Biochemist: What are we looking at, and how does the starting design sit? The target is a DNA-directed RNA polymerase subunit from Eumetazoa, possibly a single domain of it, and the binder is a nanobody. Residues are numbered sequentially along each chain.
Target sequence: MFYHISLEHEILLHPRYFGPNLLNTVKQKLFTEVEGTCTGKYGFVIAVTTIDNIGAGVIQPGRGFVLYPVKYKAIVFRPFKGEVVDAVVTQVNKVGLFTEIGPMSCFISRHFISYVVFFENSNPPCYKTVDEDIVIQQDDEIRLKIVGTRVDKNDIFAIGSLMDDYLGLVS
Starting nanobody: EVQLVESGGGVVQPGGSLRLSCVASRITLSRYVMAWYRQTPGNQRDWLATIFPRGQTEYADSVKGRFTVSRDNAKNTVYLQMNSLRPEDTALYYCRDFYRQYWGQGTLVTVSS

Modelled complex:
Amino acid sequence: MFYHISLEHEILLHPRYFGPNLLNTVKQKLFTEVEGTCTGKYGFVIAVTTIDNIGAGVIQPGRGFVLYPVKYKAIVFRPFKGEVVDAVVTQVNKVGLFTEIGPMSCFISRHFISYVVFFENSNPPCYKTVDEDIVIQQDDEIRLKIVGTRVDKNDIFAIGSLMDDYLGLVS
Amino acid sequence: EVQLVESGGGVVQPGGSLRLSCVASRITLSRYVMAWYRQTPGNQRDWLATIFPRGQTEYADSVKGRFTVSRDNAKNTVYLQMNSLRPEDTALYYCRDFYRQYWGQGTLVTVSS
Repeated sequence: MFYHISLEHEILLHPRYFGPNLLNTVKQKLFTEVEGTCTGKYGFVIAVTTIDNIGAGVIQPGRGFVLYPVKYKAIVFRPFKGEVVDAVVTQVNKVGLFTEIGPMSCFISRHFISYVVFFENSNPPCYKTVDEDIVIQQDDEIRLKIVGTRVDKNDIFAIGSLMDDYLGLVS
Repeated sequence: EVQLVESGGGVVQPGGSLRLSCVASRITLSRYVMAWYRQTPGNQRDWLATIFPRGQTEYADSVKGRFTVSRDNAKNTVYLQMNSLRPEDTALYYCRDFYRQYWGQGTLVTVSS
């Protein structure tokens, strides 16, 4: 789910940023370049926590840019099958629920929502019980179980289920 | 929407202690990775401490042994207990929700003689 791990990244710095605030500039570039990115190996980089080392700069040919190797730690989100997480519904339609788990998309097929709900093509569209005791629509917070993940180059997305009694709307 | 509210900041002498609180609305903090940061004027926010859903904690070296992060699930509150405070701990302190990327407004801590 969430992990605190050590990572490396190279920062290319334009000569205009050389000066007394070099360290802060490197920190800011690091945050901008790594936070929100994803790899299949480490998952989504949520936030940089520490900068452990800024190595010696390597001057690049031609223009005086300098490449700094940076070692840092970050909180990452890496989804695993069977995990129970909270998500926000972003779209509701005939085929199911589209949700987001922080930076990761998660789809819940209509068949994995519940045996007792049905899709209503209303404004806004929703899934609901006949007695309207349960209504799931856009912007609702739900608790889901990850039943599968798919890694695609620079992204990870999940398939979720609401089929257990402890899953569904988080009031 | 979701709001994080820090409190408990104030003026304290070197060697003193303070307990900061972070109260959340509309989220259950026990299910999220929560962190404390601090910021001095002209600098970026520096990470201090993290508490994970299962109660594990991590600390920056500059505060390890002096600061303790904890959570009270009944009050939906995350705490930062700060002991042996030093003048360099003077900063605006923030809590953060990594899961939804929310920040609080900050609470000011001043350590001066």

Structural biologist: All structures and binding outcomes here are computed, not measured. In the model, all three CDRs touch the target. In CDR1, V33 packs on target F2, Y32 hydrogen-bonds to target E141, and R31 lies near target R143, a like charge. In CDR2, F52 also covers F2, while E58 rests on target H4. In CDR3, F98 fills a nonpolar patch of target I46, A47 and I75, Y99 meets F2 and I101 and hydrogen-bonds to the backbone of D86, and R100 forms a salt bridge with E141. From the framework, W47 packs on H4, T49 and T50, and Q44 on Q28 and F31.

Biochemist: Start with CDR2. Is F52V a favourable change for binding?

Structural biologist: No, it is predicted to be unfavourable, so the starting design remains the running best. F52 lies against target F2, whereas the model cannot place V52 reliably. Valine is smaller and has no aromatic ring, which probably leaves F2 poorly covered.

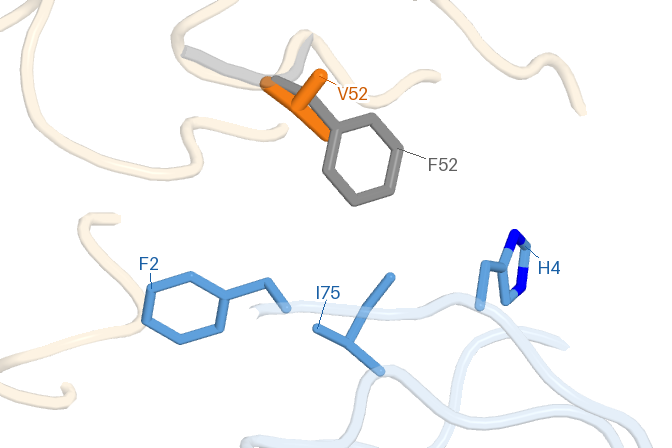
Close-up of F52V, with the old side chain gray, the new one orange and target residues F2, H4 and I75 blue. Throughout, dashed lines are the polar contacts of just the one model drawn; the text counts only contacts that most of the models share.

Biochemist: Next door is P53. Should P53S go into the affinity-maturation round?

Structural biologist: Yes; it is predicted to boost binding, and the candidate becomes the running best. Neither P53 nor S53 makes a steady contact with the target. The differences are nearby: E58 gains a hydrogen bond to target H4, and F98 now reaches F2. How the serine brings this about isn't clear from the contacts.

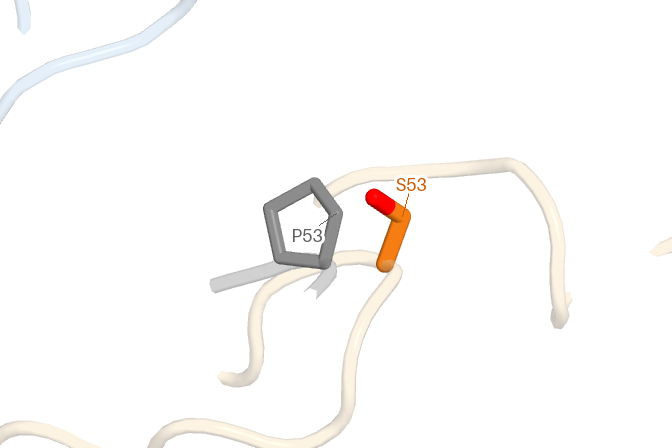
Close-up of P53S, with no target residue close enough to be drawn.

Biochemist: Now a CDR3 pair, R96K with Y99R. Does it favour or disfavour binding?

Structural biologist: It strongly disfavours binding, by prediction, and is not carried forward. R96 only grazes target I46 and A47, but Y99 packs on F2 and D86. Neither replacement settles into a dependable position. A charged arginine may be a poor partner for nonpolar F2, though the pair doesn't show which change does the harm.

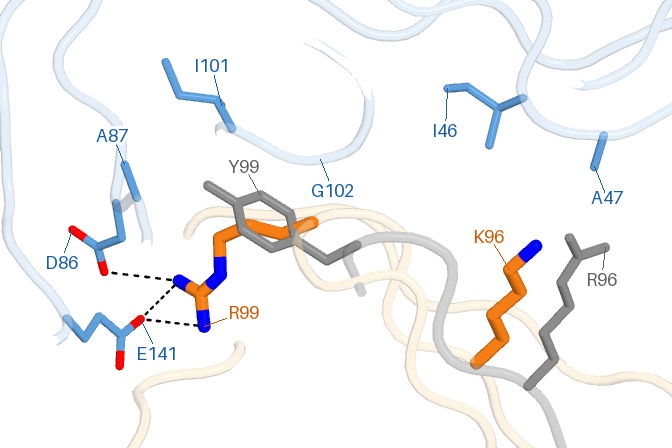
Close-up of Y99R and R96K, with target residues I46, A47, D86, A87, I101, G102 and E141.

Biochemist: Back to CDR2, at E58, which hydrogen-bonds to and packs on target H4. Tag E58H: better, worse or tie?

Structural biologist: Much worse, by prediction; the running best stays. H58 has no reliable placement, so the modelled contacts with H4 can't be counted on. The likely loss is the acid's negative charge, which suits a histidine partner.

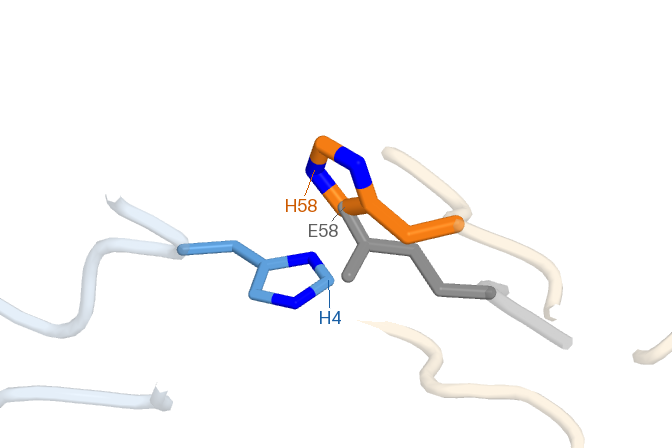
Close-up of E58H, with target residue H4.

Biochemist: What if E58 becomes its uncharged look-alike, as in E58Q with R96D? Does the pair make the association less stable?

Structural biologist: Yes, much less stable in the prediction, so it is set aside. Neither Q58 nor D96 is placed with confidence. Glutamine stays polar and similar in size but loses the charge, which may matter beside H4. R96D also reverses a charge near I46 and A47, so the blame can't be divided.

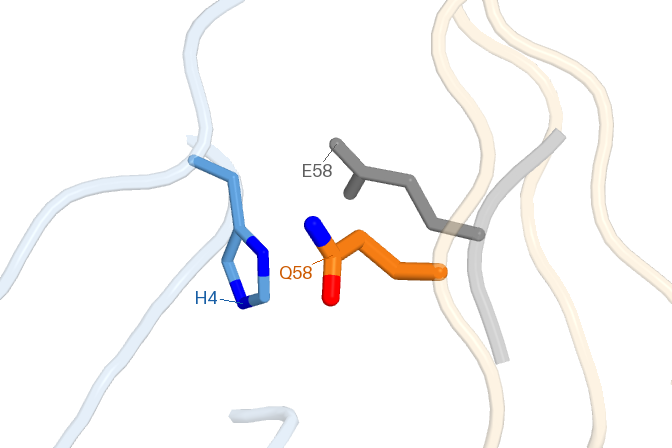
Close-up of E58Q, with target residue H4.

Biochemist: Another CDR2 pair: T50V with E58T. Is it favourable?

Structural biologist: No, it is predicted to be unfavourable, and the running best is unchanged. V50 touches target I75 as lightly as T50 does. T58 still packs on H4 but loses the hydrogen bond, and F52's new contact with target Y3 doesn't rescue the candidate. Losing the acid is a plausible cause, although the two changes aren't separated.

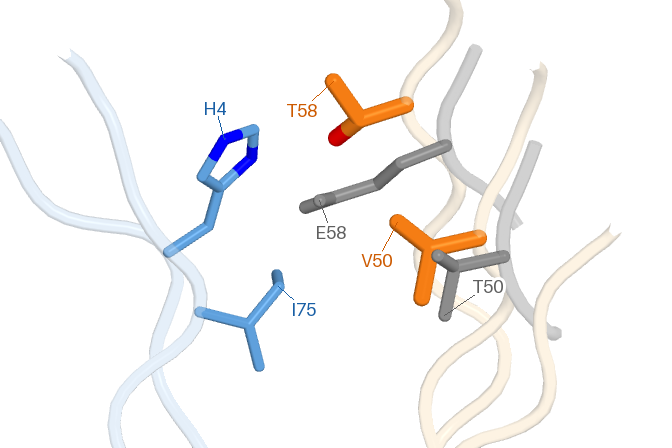
Close-up of E58T and T50V, with target residues H4 and I75.

Biochemist: Over to CDR1, where Y32 hydrogen-bonds to target E141. Should Y32R go into the affinity-maturation round?

Structural biologist: Yes; binding is predicted to improve, and this candidate becomes the running best. R32 replaces the hydrogen bond with a salt bridge to E141, and F52 also picks up Y3. Pairing opposite charges probably helps here.

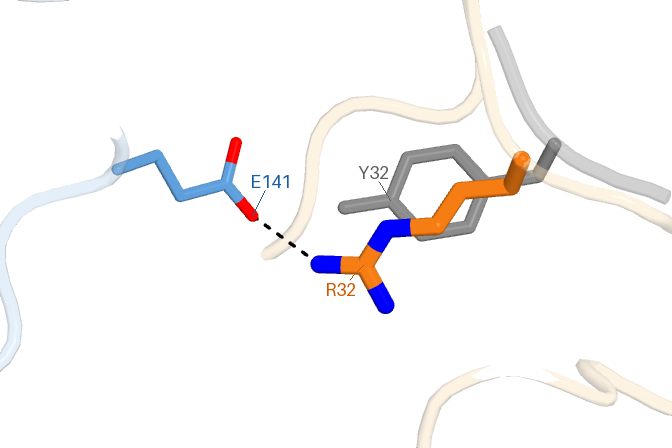
Close-up of Y32R, with target residue E141.

Biochemist: Comment on T28S with F52L, one change in CDR1 and one in CDR2.

Structural biologist: Together they strongly disfavour binding, by prediction, and neither is kept. F52 packs on target F2, Y3 and I75, while L52 only brushes F2 and I75. S28 gains faint contacts with E141 and V170, and Y99 packs on D86. Leucine is greasy but not aromatic, which may be the weakness, though the changes come as a pair.

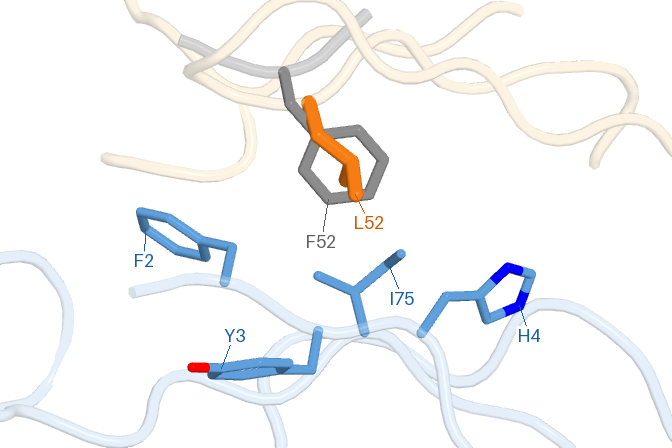
Close-up of F52L, with target residues F2, Y3, H4 and I75.

Biochemist: F52Y keeps the ring and adds a hydroxyl. Better, worse or tie?

Structural biologist: A tie in the prediction, so the running best keeps F52. Y52 still packs on F2 but loses Y3 and I75, and W47 no longer packs on H4. In exchange, T50 packs on I75 and R96's side chain hydrogen-bonds to the backbone of I46. Gains and losses may roughly cancel, with the aromatic ring preserved.

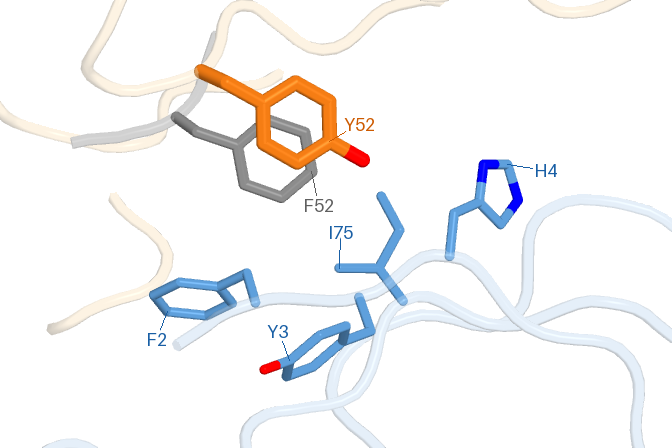
Close-up of F52Y, with target residues F2, Y3, H4 and I75.

Biochemist: V33 in CDR1 also packs on target F2. Does V33A make the association less stable?

Structural biologist: Yes, it is predicted to be less stable, and V33 stays. A33 still packs on F2, so the contact survives. Alanine is smaller, however, and probably buries less nonpolar surface.

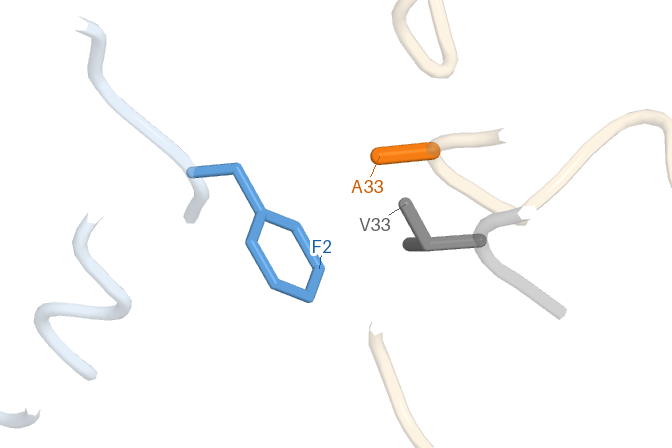
Close-up of V33A, with target residue F2.

Biochemist: R31 packs on target R143 despite the like charge. Is R31N a favourable change?

Structural biologist: Neutral: predicted binding is about the same, and the running best keeps R31. N31 touches R143 only lightly. Relief from the like charge may offset the lost packing.

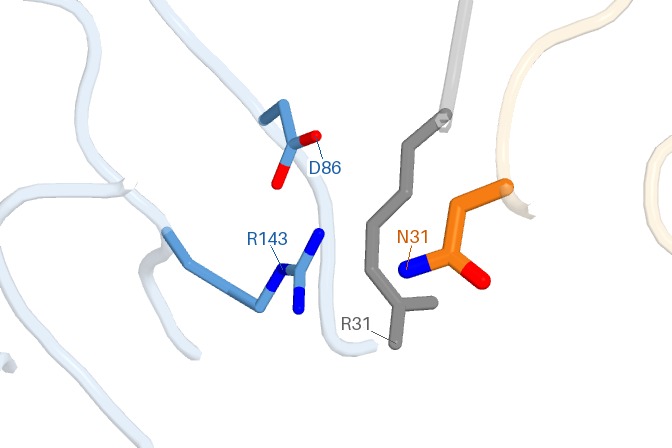
Close-up of R31N, with target residues D86 and R143.

Biochemist: Now E58A with Y99N, in CDR2 and CDR3. Should the pair go into the affinity-maturation round?

Structural biologist: No; it is predicted to undermine binding badly, and it is dropped. E58 gives up its hydrogen bond and packing on H4, Y99 its packing on F2, and neither new residue is confidently placed. Alanine can't supply an acid's charge or polarity, but this candidate alone can't assign the fault.

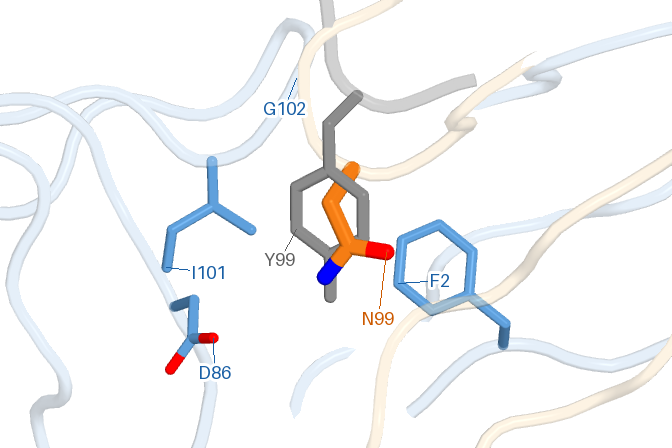
Close-up of Y99N, with target residues F2, D86, I101 and G102.

Biochemist: Then take Y99N on its own, with E58 intact. Does it favour binding?

Structural biologist: Yes, it is predicted to favour binding, and it joins the running best. N99 still packs on F2, and its backbone forms a hydrogen bond with the backbone of target G102. The small, uncharged side chain seems to fit well here. That suggests E58A is what spoils the previous pair, although E58A is never tried alone.

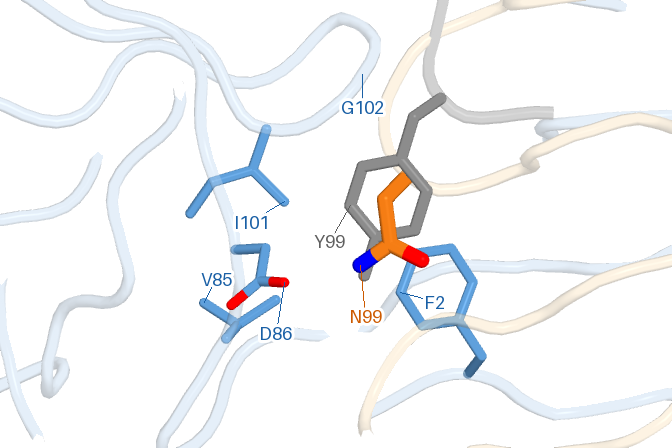
Close-up of Y99N, with target residues F2, V85, D86, I101 and G102.

Biochemist: Y102, also in CDR3, packs on and hydrogen-bonds to target E141. Tag Y102M.

Structural biologist: A tie, by prediction; the running best keeps Y102. M102 has no steady contact with the target, while Q101 newly packs on G102. R32 already engages E141, which may be why losing the tyrosine costs so little.

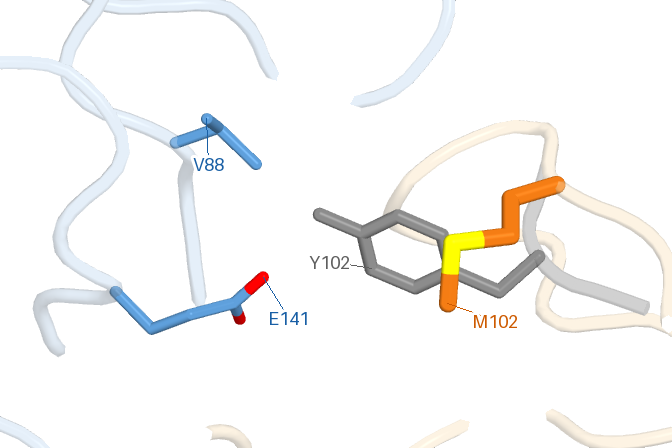
Close-up of Y102M, with target residues V88 and E141.

Biochemist: Two CDR2 changes next: R54D with E58D. Do they make the association less stable?

Structural biologist: No, it is predicted to become more stable, and both enter the running best. D58 keeps the hydrogen bond to H4 and the packing on it, consistent with a need for an acid there. Position 54 has no steady contact before or after, so the contacts don't explain the gain or show how to share the credit.

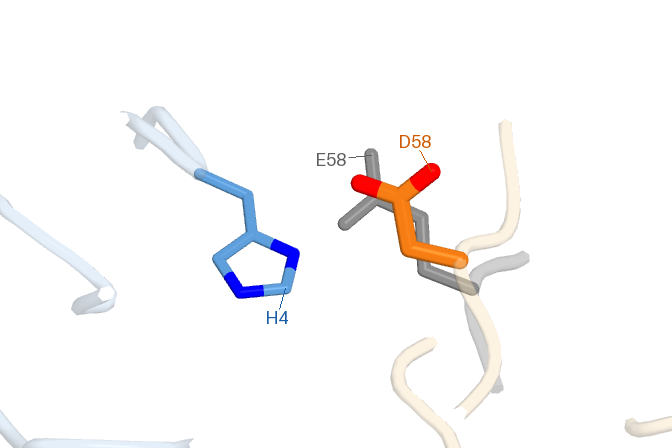
Close-up of E58D, with target residue H4.

Biochemist: Finally CDR1 again: T28N with R32Y, which puts the original tyrosine back at 32. Is that favourable?

Structural biologist: Yes, predicted favourable, and this candidate becomes the running best. N28 packs on target V170, where T28 only skims D86, R143 and V170. Y32 trades salt bridges with D86 and E141 for a hydrogen bond to E141 and packing on it. F98 gains F2, while I27 and Y102 let go of E141. The contacts don't settle why this wins overall, and the two changes can't be credited separately.

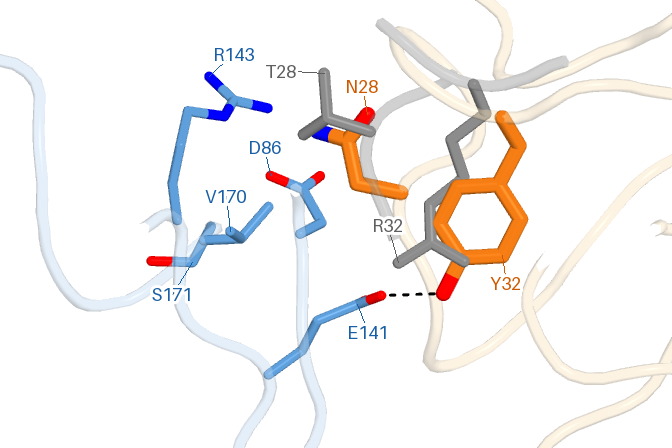
Close-up of R32Y and T28N, with target residues D86, E141, R143, V170 and S171.

Biochemist: So which design finishes on top?

Structural biologist: That last candidate, predicted to bind far better than the start. It differs from the start by T28N, P53S, R54D, E58D and Y99N.
Final nanobody: EVQLVESGGGVVQPGGSLRLSCVASRINLSRYVMAWYRQTPGNQRDWLATIFSDGQTDYADSVKGRFTVSRDNAKNTVYLQMNSLRPEDTALYYCRDFNRQYWGQGTLVTVSS

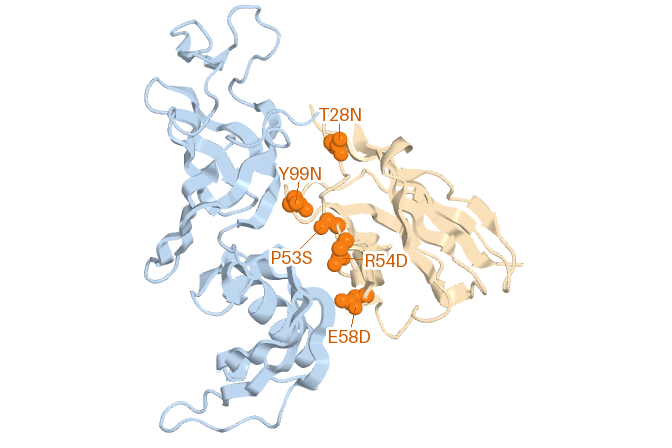
The whole final complex, target pale blue and binder pale orange, with side chains that differ from the start as orange spheres.

Biochemist: What does this target want from a binder?

Structural biologist: The predictions favor nonpolar cover over target F2, with polar or charged partners around it. At 52, keep an aromatic: phenylalanine and tyrosine tie, valine is worse, and leucine fails in a pair. At 33, valine beats the smaller alanine. At 58, keep an acid facing H4: histidine fails alone, and glutamine, threonine and alanine all fail in pairs.

At 99, asparagine is favored over tyrosine; avoid arginine, with the caution that it is tried only alongside R96K. Position 32 needs a side chain that can engage E141, and either tyrosine or arginine can serve, depending on the surrounding design. Serine is favored over proline at 53, for reasons the contacts leave open. Asparagine at 28 and aspartate at 54 appear only in winning pairs, so their own worth is uncertain.

Positions 31 and 102 look tolerant, since R31N and Y102M change little. F98, on I46, A47 and I75, and W47, on H4, T49 and T50, carry much of the modelled interface but are never varied, so keeping a large aromatic at each is a sensible default, not a tested rule.